Scientist: The surface our binder covers is a patch of loops, strands and a short helix, mixing exposed hydrophobic side chains with acidic ones. It belongs to the non-heme iron oxygenase ferredoxin subunit from a Gemmatimonadales bacterium.

The target is: MSGDTVTGENWVRVAALSQCVESGCIHAVSPGGQDIVVIRWEDEIYALEDNCSHQDFPLSDGIVENGQIECVFHGAKFDVRSGKATQLPAIKPVRTYPVRIEGDEIFIQLD

The starting binder, a nanobody numbered sequentially along its chain, is: QVQLVESGGGLVQAGGSLTLSCVASGRTDDINYVGWFRQAPGKEREFVAAIHWSRGTTNYADSVKGRFTISRDDAKNTVYLQMNSLKPEETAVYYCAAAVVVRLPGSPELIIYWGQGTQVTVSS

Modelled complex:
Amino acid sequence: MSGDTVTGENWVRVAALSQCVESGCIHAVSPGGQDIVVIRWEDEIYALEDNCSHQDFPLSDGIVENGQIECVFHGAKFDVRSGKATQLPAIKPVRTYPVRIEGDEIFIQLD
Amino acid sequence: QVQLVESGGGLVQAGGSLTLSCVASGRTDDINYVGWFRQAPGKEREFVAAIHWSRGTTNYADSVKGRFTISRDDAKNTVYLQMNSLKPEETAVYYCAAAVVVRLPGSPELIIYWGQGTQVTVSS
């Protein structure tokens, strides 16, 4: 794979960096229709599946704090970097996507 | 501050129906979601259904999809849970909950307010 720019296959644009506030998150939809939560934490951008594991809540309706995103009703938390569940009742991780930033454009790798 | 008062619980035979109500008061404009949870004896509290306060979108636990319907009456600040085709294993205390997202600079918080619960008993 080409290593350091958005020049390879499987990268898609999902959001603008200017849409992302620190310690916040936004909902985005990939060209294939996947719901993505895009998160800015400590000036880094992360992308996860926008679903609280098995209850179909958008994670983007929750909050970002301490490097974790918290689901609205369940107390479930997920590490923004790895997608791993960090607080019950969450057990299964959420999918993460590699992120590249080109100017103001945020790209994720679907494959 | 948000206060929640549930009503509508009771005894019903398996296969029957029951409607729960949850009246919200206080700072209801701050609410993001209202939902229902249930707790059977000896088990952990589990999610049942939720409705987004302003958008009206709904979420259901897999075990109740197609049988339960959550709805909101904006004029009364009231959320309803219509429960059809009830099963004995759905015997539990049902709690109304309201989720409030506090947008503080650098310190957002997610606060859950709980009602006192209403007993639902499904007999065979």
């Amino acid at each position: 794979m080409s290593g350091d720019t958005v020049t390879g296959e499987n990268w898609v644009r999902v959001a603008a960096l200017s849409q992302c506030v620190e310690s916040g998150c936004i909902h985005a939809v990939s060209p294939g229709g996947q719901d993505i939560v895009v998160i800015r934490w400590e000036d880094e951008i992360y992308a996860l599946e926008d679903n609280c594991s098995h209850q179909d809540f958008p994670l983007s309706d929750g909050i970002v704090e301490n490097g974790q995103i918290e689901c609205v009703f369940h107390g479930a938390k997920f590490d923004v970097r790895s997608g791993k569940a960090t607080q019950l009742p969450a057990i299964k991780p959420v999918r993460t996507y590699p992120v590249r930033i080109e100017g103001d454009e945020i790209f994720i790798q679907l494959d | 501050q948000v206060q929640l008062v549930e009503s509508g619980g009771g005894l019903v035979q398996a296969g029957g129906s029951l409607t729960l109500s949850c009246v919200a008061s206080g700072r209801t404009d701050d609410i993001n979601y209202v939902g229902w949870f249930r707790q059977a004896p000896g088990k952990e509290r589990e999610f049942v259904a939720a409705i987004h306060w302003s958008r009206g979108t709904t979420n259901y636990a897999d075990s109740v999809k197609g049988r339960f319907t959550i709805s909101r009456d904006d004029a009364k600040n009231t959320v309803y849970l219509q429960m059809n085709s009830l099963k004995p294993e759905e015997t539990a205390v049902y709690y109304c909950a309201a989720a409030v997202v506090v947008r503080l600079p650098g310190s957002p918080e997610l606060i859950i307010y709980w009602g006192q619960g209403t007993q639902v008993t499904v007999s065979s």

How do they meet?

Colleague: All the structures and binding effects here, however believable, are computed rather than measured. Binder Y33, in CDR1, lies against target F57, D61, V72 and F73 and hydrogen-bonds to D61. Binder F37, A50, A97, A99 and I112 also gather around target F73.

Scientist: That design is the reference until a trial improves on it. Which way does the binder mutation L104D shift affinity?

Colleague: Upward, by prediction, so it becomes the reference. Neither side chain at this CDR3 position steadily contacts the target. Binder R103 gains a hydrogen bond to the backbone of target G62, while binder N59 loses one to target D56, suggesting an indirect effect.

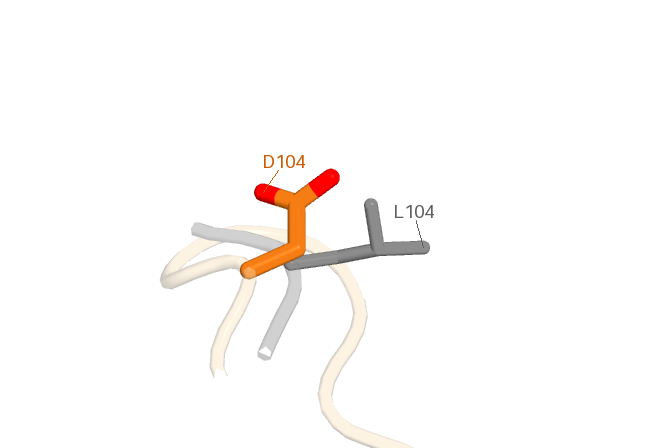
L104D, with the old side chain gray and the new orange; target residues, otherwise blue, are too distant to appear. Dashes in these pictures mark polar contacts in a single prediction; the discussion ignores those that don't recur across predictions.

Scientist: How would you characterise R55T?

Colleague: Unfavourable: predicted binding suffers. This CDR2 arginine forms a salt bridge with target D61, which short, neutral threonine cannot replace. New contacts from binder R103 and P108 apparently don't compensate.

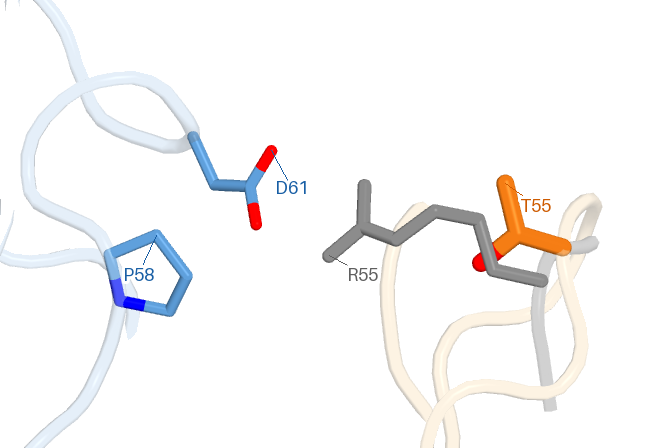
R55T beside target P58 and D61.

Scientist: Give me a call on A98I: keep, cut or indifferent?

Colleague: Indifferent; modelled binding is about flat, so alanine stays. Either CDR3 residue only grazes target F73, and the extra bulk finds no new contact.

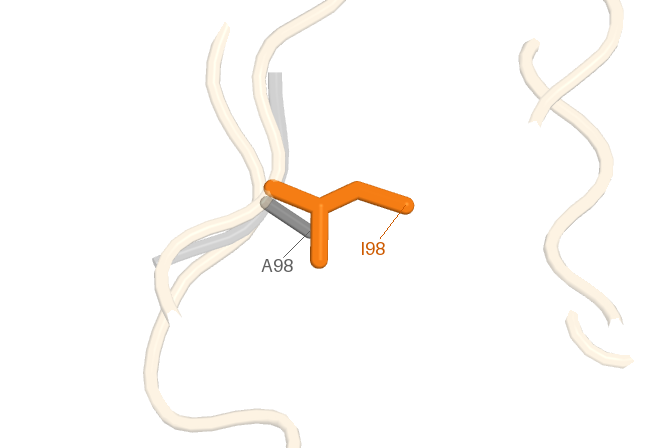
A98I, with no target residue near enough to draw.

Scientist: Where does Y33L+A97F+V101E take affinity?

Colleague: Sharply downward in the prediction, with no reliable bound arrangement. Leucine lacks the ring and hydroxyl that binder Y33 uses, phenylalanine could crowd target F73, and glutamate could repel target D61. Any of these might contribute.

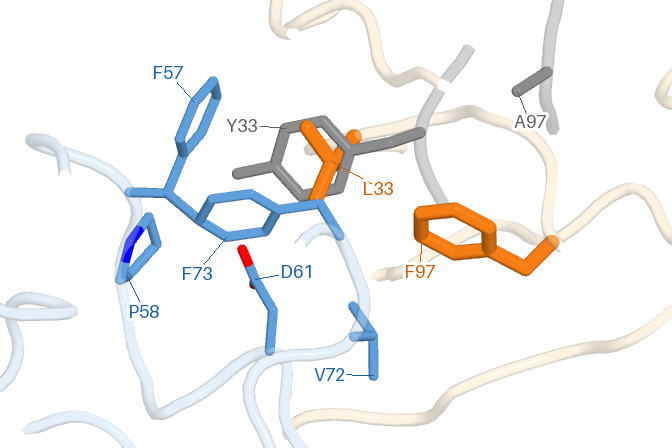
Y33L+A97F with target F57, P58, D61, V72 and F73.

Scientist: What is the effect of A98T+V101L?

Colleague: Unfavourable: computed binding weakens. In CDR3, T98 still only brushes target F73, while L101 settles against target I63 more fully than valine. Binder N59 and P108 gain contacts too, so the contacts don't explain the loss.

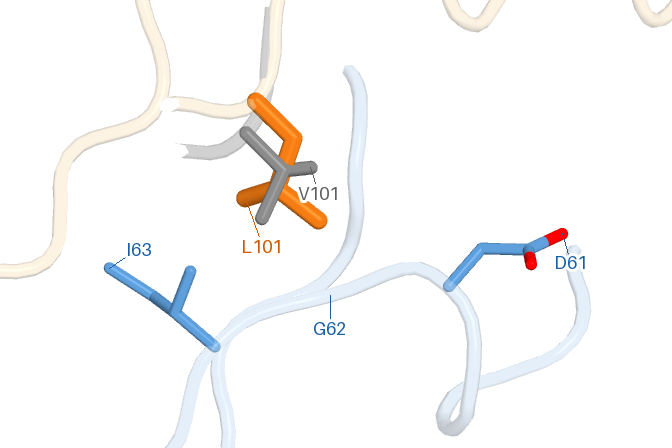
V101L near target D61, G62 and I63.

Scientist: What's your call on N59V+L110V?

Colleague: Keep; predicted binding improves, making this the reference. In CDR2, V59 rests on target D56 and F57, where asparagine meets only F57. In CDR3, the shorter V110 retains target I63 but gives up E70 and V72. Binder K65 also gains a salt bridge to target D56, and binder P108 meets target I63. This trial alone cannot apportion the credit.

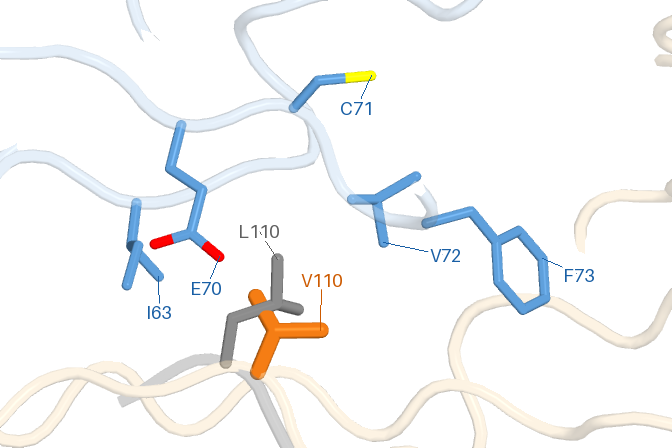
L110V with target I63, E70, V72 and F73.

Scientist: Predict the direction for N32A+V102L+V110I.

Colleague: Upward; affinity is expected to rise, and all three enter the reference. I110 holds target I63 and recovers E70 and V72. Binder position 32 stays without steady contact, and 102 still skims target I63. Isoleucine's longer reach is a plausible cause, though it isn't isolated.

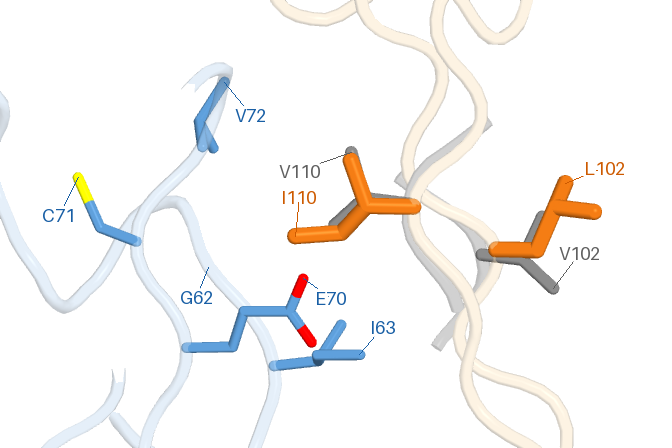
V110I+V102L with target I63, E70 and V72.

Scientist: How does P108N affect binding?

Colleague: Neutrally: predicted binding is about the same, so proline remains. This CDR3 proline lies against target I63 and E65. Asparagine keeps I63 and trades E65 for hydrogen bonds to the backbone of target S23 and V64, apparently an even exchange.

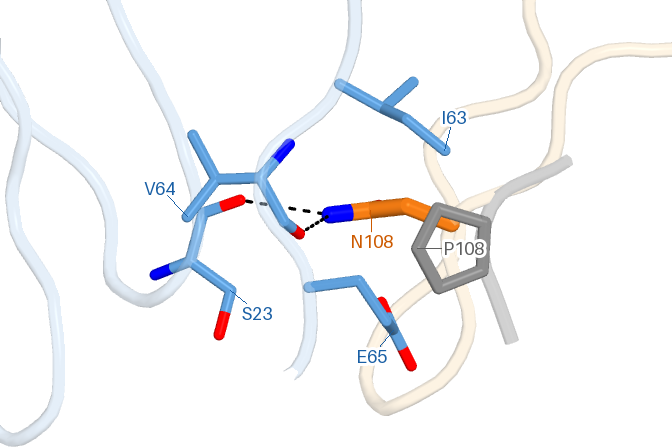
P108N among target S23, I63, V64 and E65.

Scientist: Keep, cut or indifferent on I110L+I112T?

Colleague: Cut; modelled binding is far worse, and the binder has no dependable placement. Leucine at 110 is compatible with the starting interface, so suspicion falls on I112T, which puts a smaller, polar residue where CDR3 covers target F73.

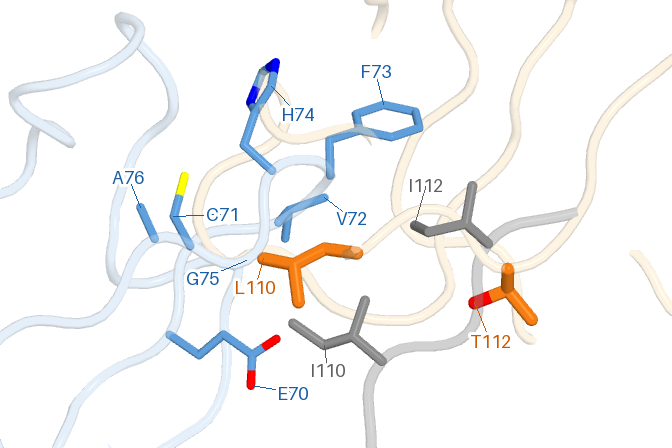
I110L+I112T laid onto the reference pose, near target E70, V72 and F73.

Scientist: Which way does V59N move affinity?

Colleague: Downward; predicted affinity drops. Asparagine keeps target F57 but loses valine's packing against D56. This single reversal supports valine itself, perhaps because a nonpolar side chain suits the neighbouring aromatic ring.

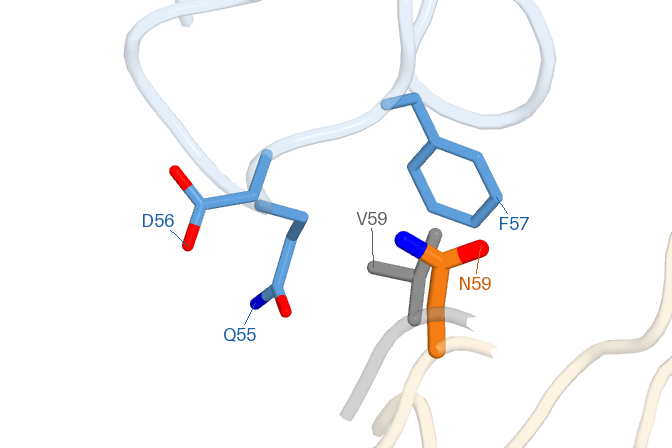
V59N beside target Q55, D56 and F57.

Scientist: Characterise R55G+A98V+V101A.

Colleague: Unfavourable: expected binding suffers. Glycine removes the salt bridge to target D61. V98 still grazes target F73, and A101 loses faint contacts with target G62 and V72. The missing bridge fits the R55T result, although the other mutations may contribute.

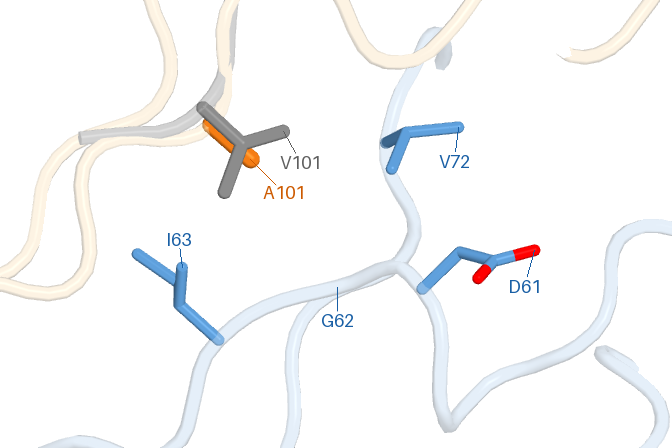
V101A near target D61, G62, I63 and V72.

Scientist: Your verdict on Y33I+I110M?

Colleague: Cut; computed binding worsens greatly. I33 loses target F57 and the hydrogen bond to D61, while M110 loses target E70. Binder A32 and H52 now reach target D61, but binder R55 and R103 lose their bonds to it, and binder F47 leaves target H74. The disturbance seems to spread across the interface.

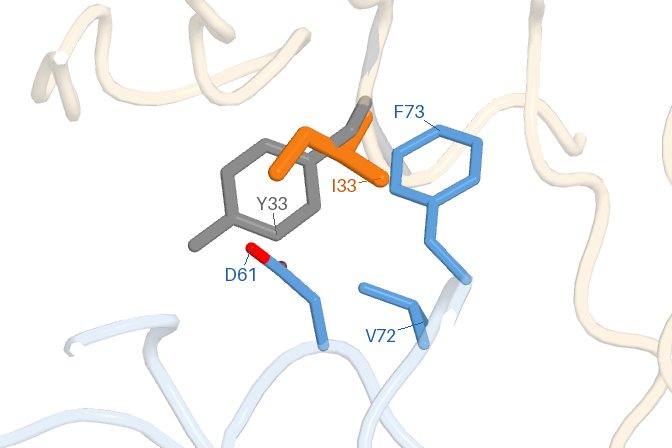
Y33I, with the old binder laid onto the new pose, beside target D61, V72 and F73.

Scientist: In which direction does Y33D+V59L+L102I push affinity?

Colleague: Steeply downward, by prediction, with no trustworthy complex to inspect. Aspartate would replace the aromatic ring with a negative charge near target D61. That seems more disruptive than the two hydrophobic swaps, but their effects aren't separated.

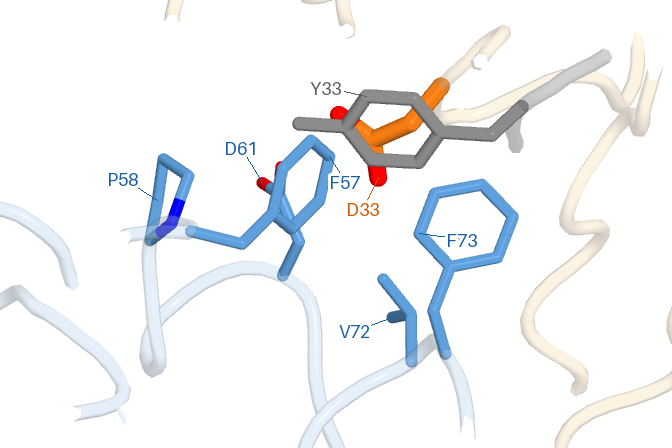
Y33D with target F57, D61, V72 and F73.

Scientist: What does R55K+I110L do to binding?

Colleague: It's unfavourable: modelled binding declines. Lysine still pairs with target D61, and leucine still meets target I63, E70 and V72. The unchanged partners leave the loss unexplained; finer differences in shape may matter.

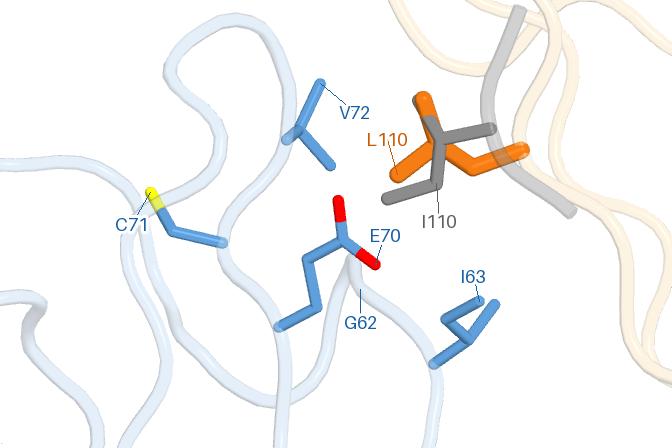
I110L against target I63, E70 and V72.

Scientist: And the call on R55K+V59N?

Colleague: Cut; predicted binding worsens. The salt bridge to target D61 survives, and N59 keeps target F57 while swapping packing on D56 for a hydrogen bond to its backbone. Since V59N is unfavourable alone, lysine's share is uncertain.

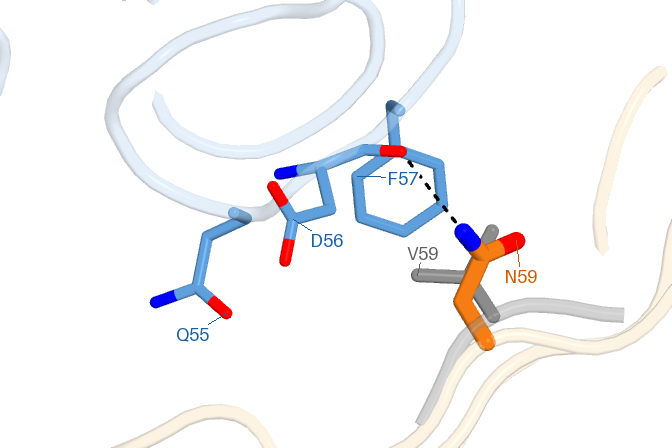
V59N with target Q55, D56 and F57.

Scientist: Where does S54I send affinity?

Colleague: In neither direction; expected affinity is essentially unchanged, and serine stays. Neither residue at this CDR2 position makes lasting contact with the target.

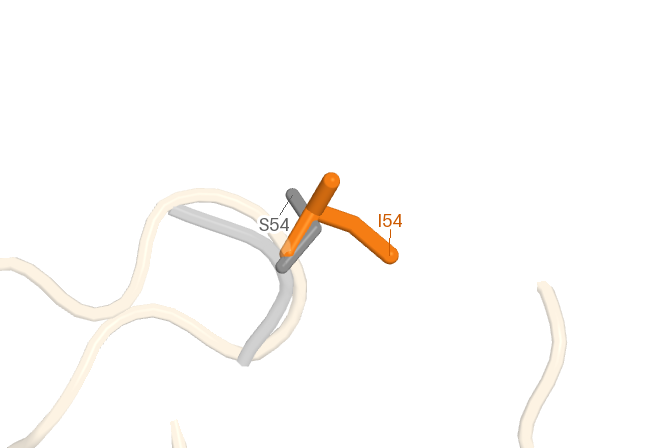
S54I, with no target residue close enough to show.

Scientist: How would you describe the effect of G106D?

Colleague: Neutral: computed binding hardly differs, so the reference stands. This CDR3 glycine only brushes target E65, and aspartate has no steady contact, so little seems to be at stake.

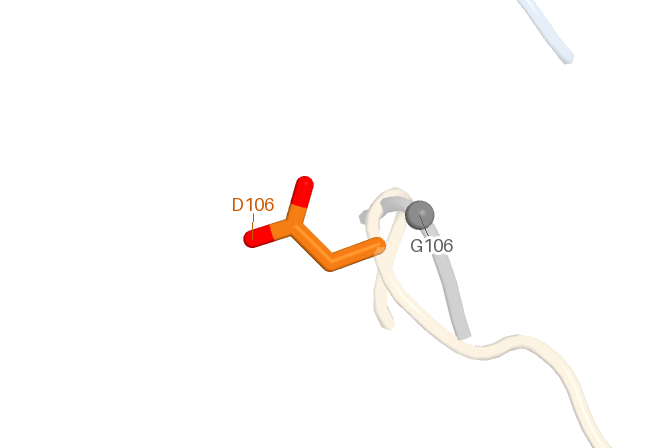
G106D, with no target residue within drawing range.

Scientist: Keep, cut or indifferent for Y33R+G35V+V59P?

Colleague: Cut; predicted binding is much worse, and no convincing complex emerges. Arginine might pair with target D61 but is unlikely to copy tyrosine's packing. Valine adds bulk near target F73, and proline could distort the CDR2 backbone. The cause remains unresolved.

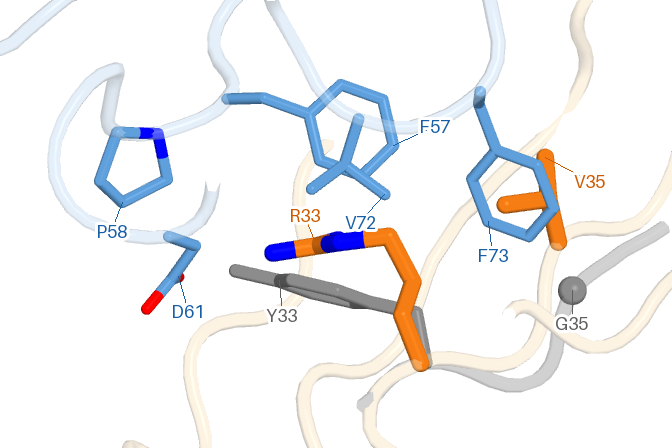
Y33R+G35V laid onto the reference pose, with target F57, D61, V72 and F73.

Scientist: Predict the shift for V34H+L102I+E109L.

Colleague: Downward; modelled affinity falls. In CDR1, H34 loses valine's faint touch on target F73, while CDR3 positions 102 and 109 still only skim target I63. Such small contact changes don't account for the drop.

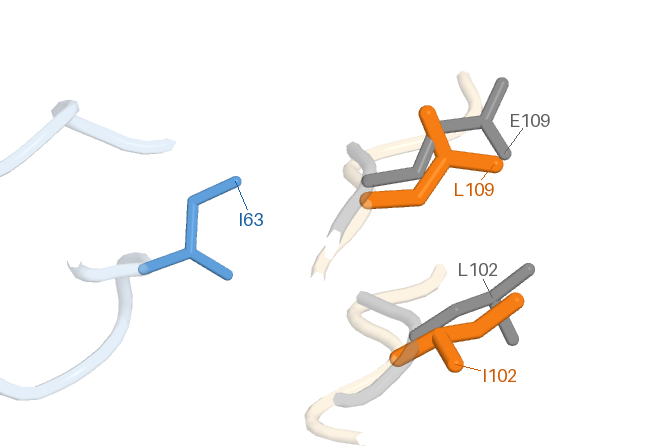
L102I+E109L near target I63.

Scientist: Which design is best overall?

Colleague: The one carrying N32A+N59V+V102L+L104D+L110I relative to the start. Its predicted binding is far better than the starting design's, and its interface is modelled with confidence.

Its sequence is: QVQLVESGGGLVQAGGSLTLSCVASGRTDDIAYVGWFRQAPGKEREFVAAIHWSRGTTVYADSVKGRFTISRDDAKNTVYLQMNSLKPEETAVYYCAAAVVLRDPGSPEIIIYWGQGTQVTVSS

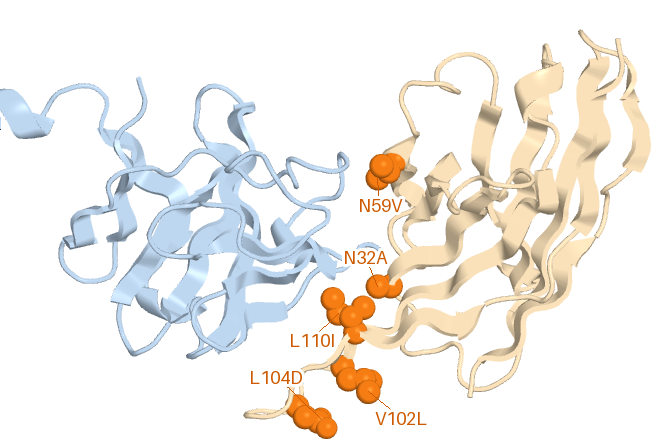
The final complex, with the target pale blue, the binder pale orange and side chains that differ from the start as orange spheres.

Scientist: So what does this target want from a binder?

Colleague: The predictions favour hydrophobic cover for its exposed aromatic rings. Binder F37, A97, A99 and I112 surround target F73, while binder F47, A50 and V59 cover target F57, with valine preferred over asparagine at 59. Binder Y33 spans both rings and hydrogen-bonds to target D61. That acidic residue is also served by a salt bridge from binder R55 and a hydrogen bond to its backbone from binder R103. At binder 110, the favoured design uses isoleucine to reach across target I63, E70 and V72.

The predictions argue against removing the positive charge at binder 55, or replacing binder Y33 or I112, although those last two are only ever changed alongside other residues. Binder positions 54, 98, 106 and 108 tolerate the single mutations tried, without benefit. Added contacts alone don't ensure better predicted binding, whereas aspartate at binder 104 helps without any steady contact of its own.